Researcher: The target is a DUF3892 domain-containing protein from Bacillota, possibly just one domain of it: MADYYIHAVNQEKDVIKKVKTCTSYTSSGPGYSTEKTRTSVELDIDIFKKTIYTIYKNSNGNWTLGAKVITEKVDGKTYIKTEANGKKCDNLDNIEQY

The starting binder is a nanobody: EVQLVESGGGLVQPGGSLRLSCAASGRTLSTYDVGWFRQAPGQEREFVALIRRGGGKTDYSDSAKGRFTISRDNAKNTVYLQMNSLKPEDTGVYFCAAYDPLLDLFGYWGQGTQVTVSS

The predicted pose of the binder on its target:
């Protein structure tokens, strides 16, 4: 389905620096986790054409599938965001910060 | 395992040209996807160009298309970035990087070479 999932983000104000990713998850959480830089995620989407989704811990404490991760160019600057979230900045919704 | 060293940076006037080199040791670059990236002060590192292993398929950022050419010389174990029609916004530190397919990311980076485009 997805090539990988983003489950945590290291973000300073409006700028995503890096993310934690996994290739599998259960309701208990992400599987083996690795870290990718923002630039690597951009290339995975735009050049390598990978399909990436967020996962997040819902209000019941269960991990569930979020939204598709896309890039969007606004005024010549590329942002990483979830699909259709309406933001014009880096924004992966409510996934965990680290 | 693979060590990368960039060279060829310098000061150039707008409209000028530079050719950057990314020389490798330790391993043969021909088995790697190799990219060029750049970082201006206070900005995030951004993608410039990529050359794939095997057939040498290339990809470019929008800002590089039509002005920059990435190429590979396997005999010299070197990847090049020919930069033409340089603009002040091309100023920055240029890095080459090799893709690690096991980690699914660019895992091998050079130390960078400075490119400055100004009158």
């Amino acid at each position: 389905m997805a090539d990988y999932y983003i489950h945590a983000v290291n973000q300073e104000k409006d700028v995503i620096k890096k993310v934690k990713t996994c290739t599998s998850y259960t309701s208990s959480g992400p599987g083996y986790s690795t870290e990718k830089t923002r630039t690597s995620v951009e290339l995975d989407i735009d050049i390598f054409k990978k399909t990436i989704y967020t996962i997040y811990k819902n209000s019941n404490g269960n991990w569930t599938l979020g939204a598709k991760v896309i890039t969007e160019k606004v005024d010549g600057k590329t942002y990483i965001k979830t699909e259709a979230n309406g933001k014009k900045c880096d924004n992966l919704d409510n996934i965990e910060q680290y | 395992e693979v060590q990368l060293v960039e060279s060829g940076g310098g000061l150039v006037q707008p409209g000028g040209s530079l050719r950057l080199s990314c020389a490798a040791s330790g391993r043969t670059l021909s088995t790697y996807d190799v990219g060029w990236f750049r970082q201006a002060p206070g900005q995030e590192r951004e993608f410039v160009a990529l050359i794939r292993r095997g057939g040498g398929k290339t990809d470019y950022s929008d800002s590089a298309k039509g002005r920059f050419t990435i190429s590979r010389d396997n005999a010299k174990n070197t990847v090049y970035l020919q930069m033409n029609s340089l603009k002040p916004e091309d100023t920055g530190v240029y890095f080459c990087a090799a893709y690690d397919p096991l980690l699914d990311l660019f895992g091998y980076w050079g130390q960078g070479t400075q490119v400055t485009v100004s009158s």

What does the site look like?

Modeller: On the target, a helical stretch carries T39, S40, L43, D44, I47 and F48, mixing polar and hydrophobic side chains. Around it are strand residues such as Y4, E35, K36 and K73, and loop residues D3, T23 and K50. Numbering is sequential along each chain, with no antibody scheme. All structures and binding outcomes here are computed, not measured. The starting nanobody is the running best for now, though it has no reliable pose, so its residues have no assignable contacts.

Researcher: What happens to binding if we go with Y99L/L103Q, both in CDR3?

Modeller: Predicted binding gets weaker. The design trades an aromatic ring for leucine and a leucine for a polar amide, but it has no dependable pose to explain the decline.

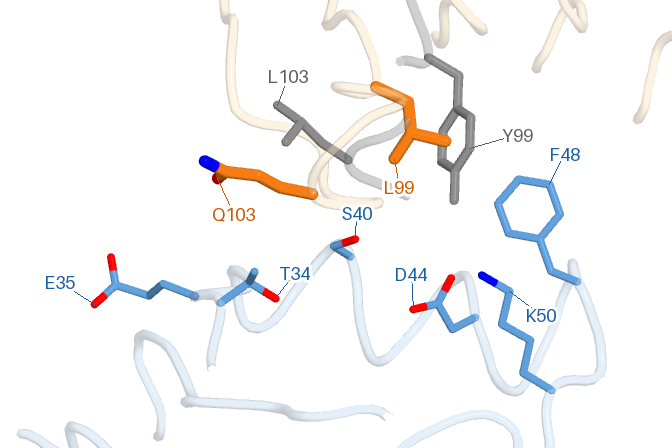
Y99L/L103Q near target S40, D44, F48 and K50, with old side chains gray, new ones orange and target residues blue. These views use one predicted model apiece and draw its polar contacts as dashes; the text counts only contacts that most of the models share.

Researcher: I'm tempted to drop L50F/L103K, in CDR2 and CDR3. Would that mean missing a better binder?

Modeller: No, drop it; predicted binding declines from the start. With a bulkier hydrophobe at 50 and a positive charge at 103, the placement remains uncertain.

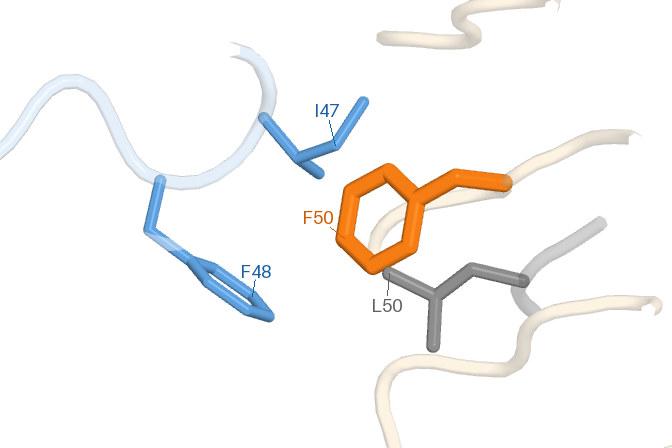
L50F with target I47 and F48.

Researcher: Does R52F/Y99W, in the same loops, make this a better binder?

Modeller: No, a worse one in the predictions. Large aromatics can bury plenty of surface, but these produce no convincing interface.

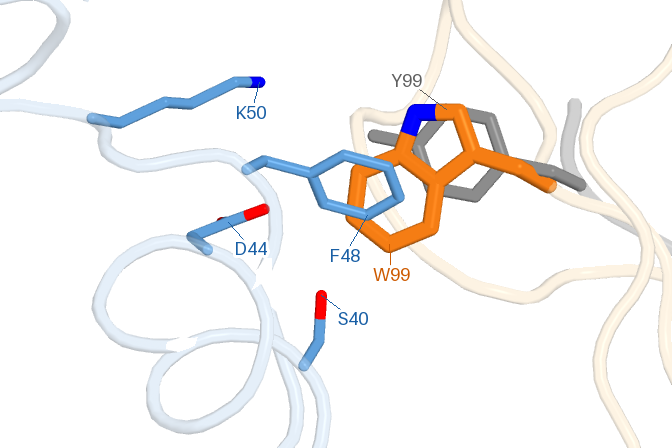
Y99W with target S40, D44, F48 and K50.

Researcher: What happens with D33I/L50K, in CDR1 and CDR2?

Modeller: Modelled binding weakens. An acid becomes hydrophobic and a hydrophobe becomes basic, and without a settled pose I can't say which matters.

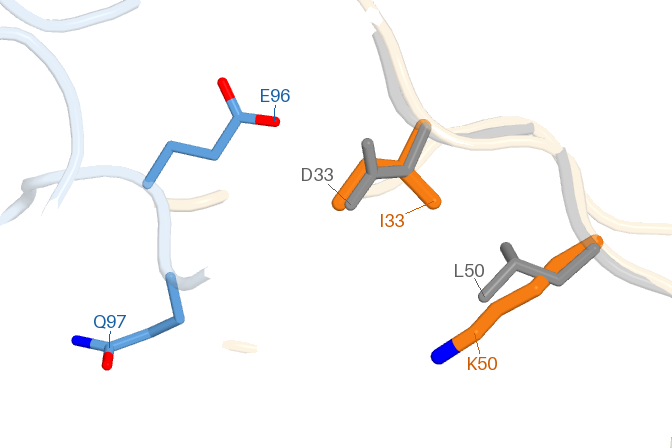
D33I/L50K near target E96 and Q97, with the old binder laid onto the new pose.

Researcher: Would I miss a better binder by dropping D59Y/Y99V, which adds a ring to CDR2 and removes one from CDR3?

Modeller: No, it is expected to bind less well than the start. Its position on the target is also unresolved.

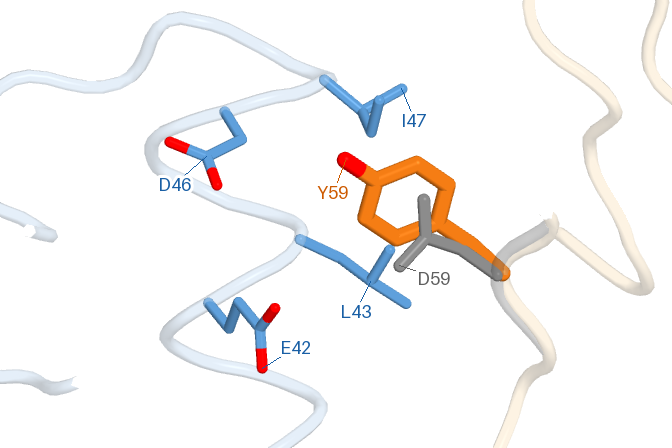
D59Y near target E42, L43, D46 and I47, with the old binder laid onto the new pose.

Researcher: Is R52D/L103S an improvement?

Modeller: No, it is predicted to be worse. It reverses a CDR2 charge and makes CDR3 more polar, yielding no trustworthy contacts.

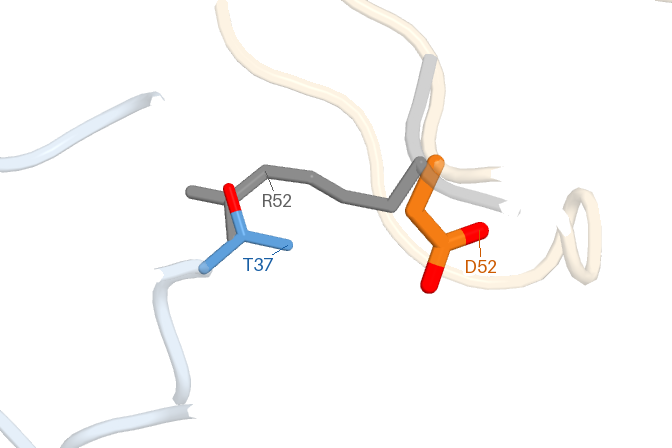
R52D near target T37, with the old binder laid onto the new pose.

Researcher: How does binding respond to D59S/Y99S?

Modeller: It gets weaker, by prediction. The small serines leave the nanobody without a clear pose, so the cause is unknown.

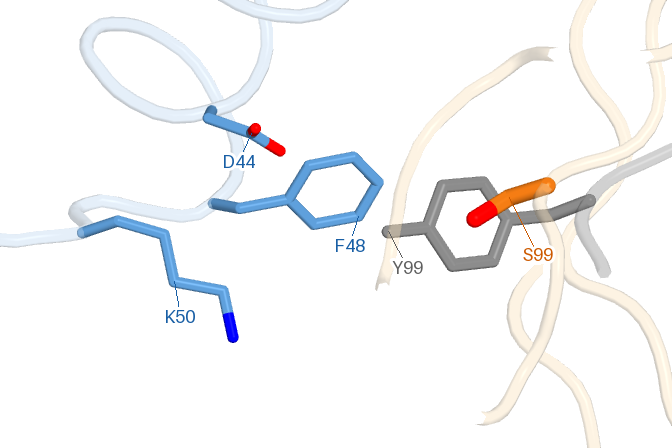
Y99S with target D44, F48 and K50.

Researcher: Suppose I leave out L50Y/Y99F. Am I passing up a better binder?

Modeller: No, computed binding falls. Position 50 gains a phenolic ring and 99 loses its hydroxyl, and again no dependable pose emerges.

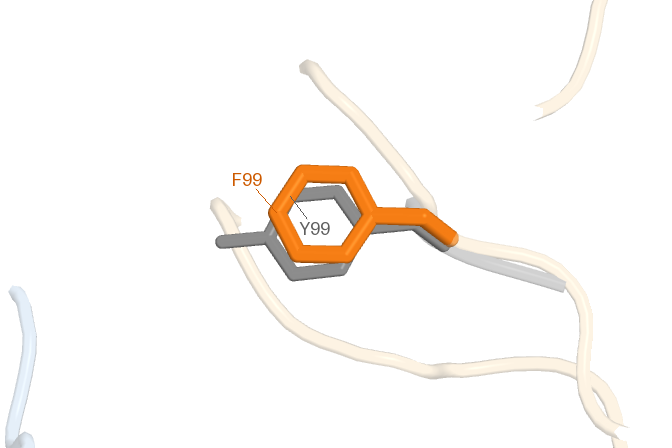
Y99F with the old binder laid onto the new pose and no target residue close enough to draw.

Researcher: Does D104Q/L105D, at neighbouring CDR3 positions, make this a better binder?

Modeller: Yes, a far better one in the predictions, and it becomes the running best. There is now a credible pose. Q104 hydrogen-bonds to target K50 and, through its backbone, to target K36. D105 rests against target K36 and hydrogen-bonds to target S40. Net charge is unchanged, so the placement of polar groups probably matters: glutamine reaches farther than aspartate, and leucine's side chain cannot bond to a serine. I can't divide the credit between them.

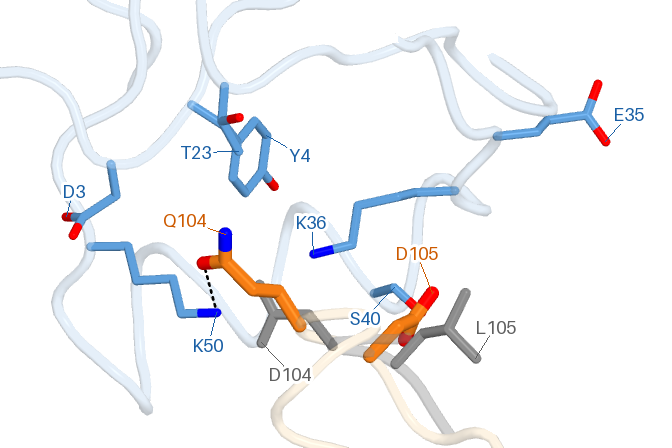
D104Q/L105D with target D3, Y4, K36, S40 and K50.

Researcher: Building on that, what happens if we go with R52M/Q104G?

Modeller: In the running best, R52 lies against target F48 and hydrogen-bonds to the backbone of target I47, while Q104 holds target K36 and K50. Predicted binding gets much weaker, and the pose becomes unreliable. Methionine lacks arginine's hydrogen-bond donors, and glycine has no side chain and loosens the loop, so either could be responsible.

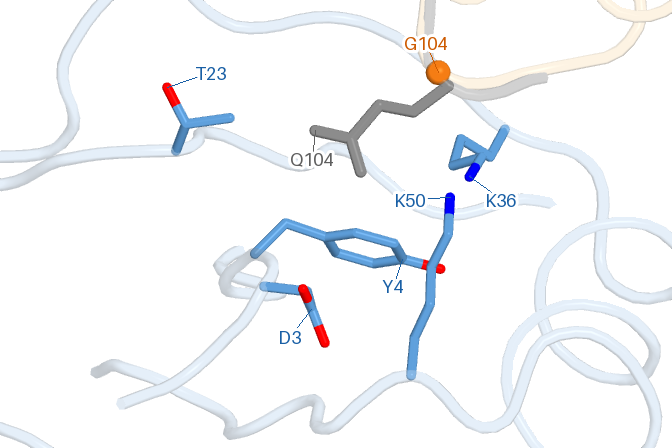
Q104G with target D3, Y4, K36 and K50, the variant laid onto the earlier design's pose.

Researcher: I'm tempted to drop P101R/D105N. P101 has no consistent target contact, and D105 meets target K36 and S40. Would I miss a better binder?

Modeller: Yes, keep it; it is predicted to bind better and becomes the running best. R101 makes no lasting contact either, and N105 keeps aspartate's partners. The changes appear elsewhere: binder D33 now meets target F48, Y99 switches its hydrogen bond from target K50 to D44, and Q104 gains one to the backbone of target D3. Replacing proline may let CDR3 settle differently, or the more positive loop may suit nearby target acids; neither substitution is isolated.

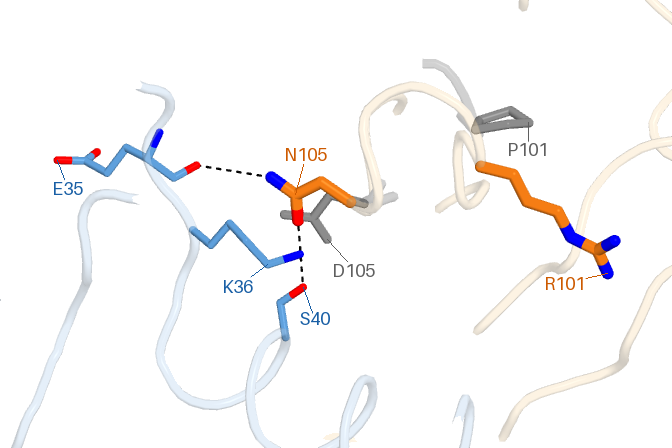
P101R/D105N with target E35, K36 and S40.

Researcher: Binder D33 and L50 both touch target F48. Does D33S/L50I make a better binder?

Modeller: Yes, according to the predictions, and it is carried forward as the running best. S33 and I50 both stay against target F48, and I50 also reaches target I47, which framework F47 of the binder no longer touches. Plausibly, an uncharged serine is easier to bury beside the ring, and isoleucine's branching fits this hydrophobic patch well. The gain belongs to the pair.

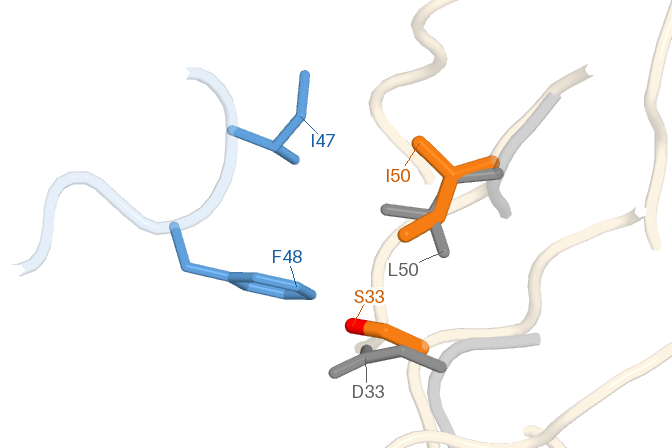
D33S/L50I with target I47 and F48.

Researcher: What does D59W/Q104A do to binding?

Modeller: D59 currently leans on target I47. Q104 packs against target Y4 and K50 and hydrogen-bonds to D3, K36 and K50. Expected binding drops sharply. W59 still touches target I47, but A104 retains only the backbone bond to target K36. Binder K65 also ends up near target K73, which may repel it. Losing glutamine's side-chain contacts is a likely cost, though tryptophan could contribute.

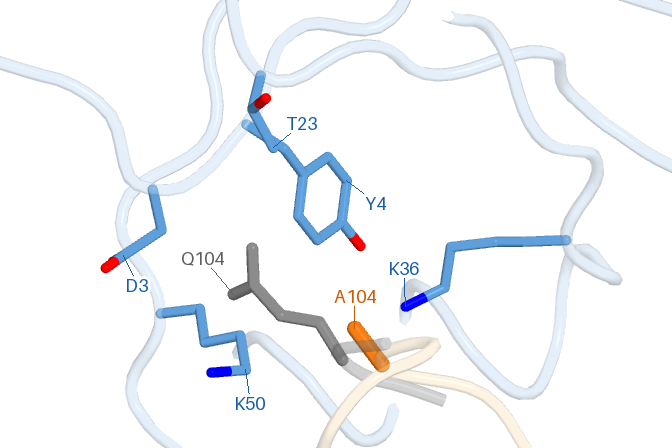
Q104A with target D3, Y4, K36 and K50.

Researcher: Would dropping I50F/R52M cost me a better binder? I50 sits against target I47 and F48, and R52 touches target I47 and bonds to its backbone.

Modeller: No, drop it; predicted binding is far below the running best, with no reliable pose. Phenylalanine may crowd the patch, and methionine cannot replace arginine's hydrogen bond. R52M has now appeared in both designs that lost an established pose, though never alone.

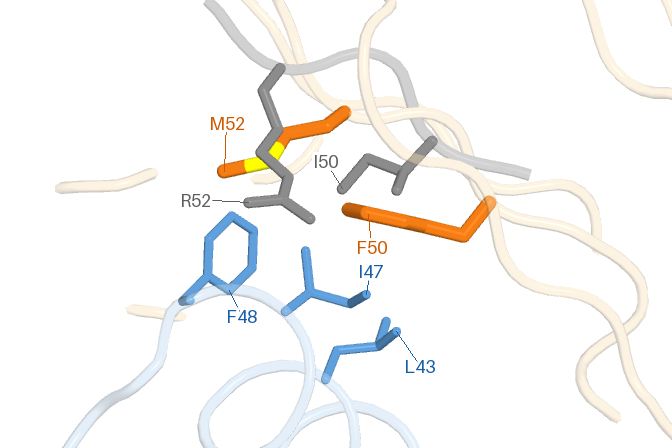
I50F/R52M with target L43, I47 and F48.

Researcher: Is R101P/Q104F a better binder? R101 has no stable partner, while Q104 engages target D3, Y4, K36 and K50.

Modeller: No, a much worse one as modelled. P101 has no steady contact either. F104 lies against target D3, Y4 and K50 and keeps the backbone bond to K36, but the side-chain hydrogen bonds vanish, and N105 stops packing against target K36. That suggests filling the space is not enough at 104, although restoring proline may also hurt.

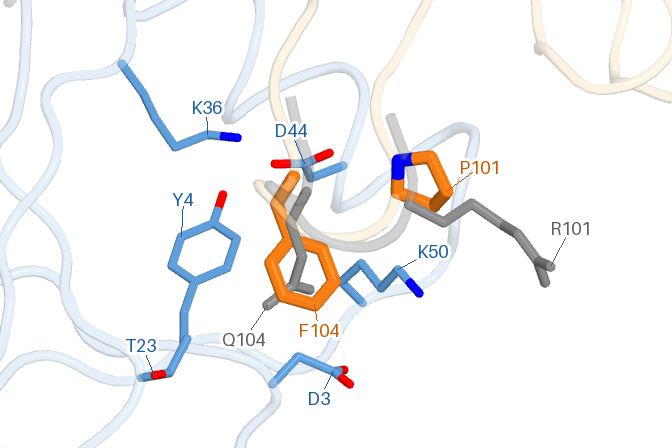
R101P/Q104F with target D3, Y4, K36, D44 and K50.

Researcher: What happens with S33M/Q104N? S33 touches target F48, and Q104 has those same partners.

Modeller: Predicted binding gets far weaker. M33 still meets target F48, and N104 bonds to target K36 and K50 but loses D3 and the packing against Y4 and K50. R52 loses its bond to target I47, and Y99 loses target D44 and F48. Meanwhile, the binder's framework gains contacts, F37 and R45 with target T39 and F47 with target I47. Asparagine may be too short, or methionine's bulk may shift the whole binder.

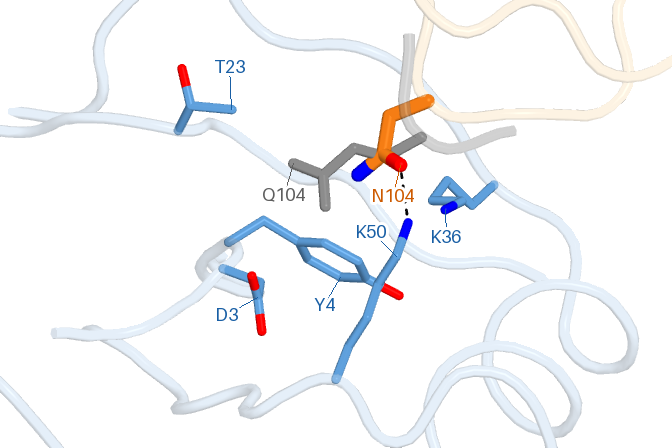
Q104N with target D3, Y4, K36 and K50.

Researcher: I'm inclined to skip Y99V/Q104Y. Y99 bonds to target D44 and lies against F48, and Q104 spans target D3, Y4, K36 and K50. Would I miss a better binder?

Modeller: No, computed binding declines steeply, and the pose is no longer dependable. Valine offers neither ring nor hydroxyl, and tyrosine may be too bulky and rigid to stand in for glutamine.

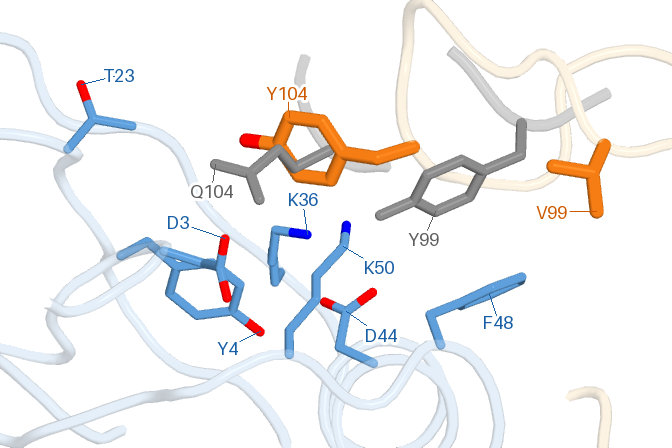
Y99V/Q104Y with target D3, Y4, K36, D44, F48 and K50.

Researcher: Does D59N/Y99F make a better binder? D59 touches target I47, and Y99 meets target D44 and F48.

Modeller: No, it is predicted to be far worse, without a reliable pose, despite both substitutions being conservative. Phenylalanine lacks the hydroxyl for bonding to target D44, a plausible cause, but losing the charge at 59 could matter too.

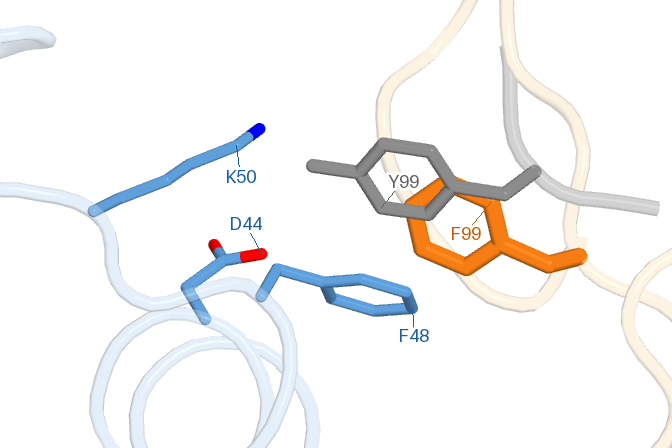
Y99F with target D44, F48 and K50.

Researcher: Which design is best overall?

Modeller: The one carrying D33S/L50I/P101R/D104Q/L105N relative to the start: EVQLVESGGGLVQPGGSLRLSCAASGRTLSTYSVGWFRQAPGQEREFVAIIRRGGGKTDYSDSAKGRFTISRDNAKNTVYLQMNSLKPEDTGVYFCAAYDRLLQNFGYWGQGTQVTVSS

It is predicted to bind far better than the starting nanobody, with moderate confidence in its interface.

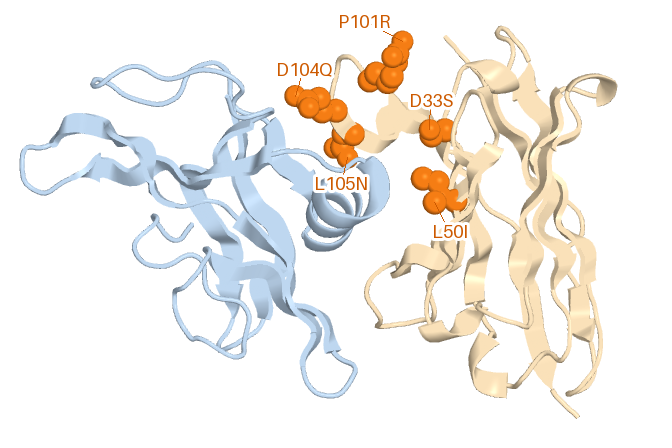
The final complex, with the target pale blue, the binder pale orange and side chains differing from the start as orange spheres.

Researcher: So what does this target want from a binder?

Modeller: The predictions favor polar CDR3 contacts beside a snugly covered hydrophobic patch. At binder 104, they favor glutamine, long and polar enough to reach target K50 and the D3 backbone while resting on Y4. At 105, they favor asparagine or aspartate against target K36 and S40, with asparagine plus R101 preferred. Tyrosine at 99 supplies a hydroxyl for target D44 and a ring for F48.

Around target I47 and F48, the favored binder residues are a small serine at 33, a branched isoleucine at 50, a hydrogen-bonding arginine at 52 and aspartate at 59. Binder F37, F47 and F106 cover target L43, and binder D62 forms a salt bridge with target K73, though those positions were never varied.

The predictions argue against shorter or aromatic residues at 104, removing the hydrogen-bonding groups at 52 or 99, and adding bulk at 33, 50 or 59. Every design changes a pair of residues, so each single-position preference remains an inference.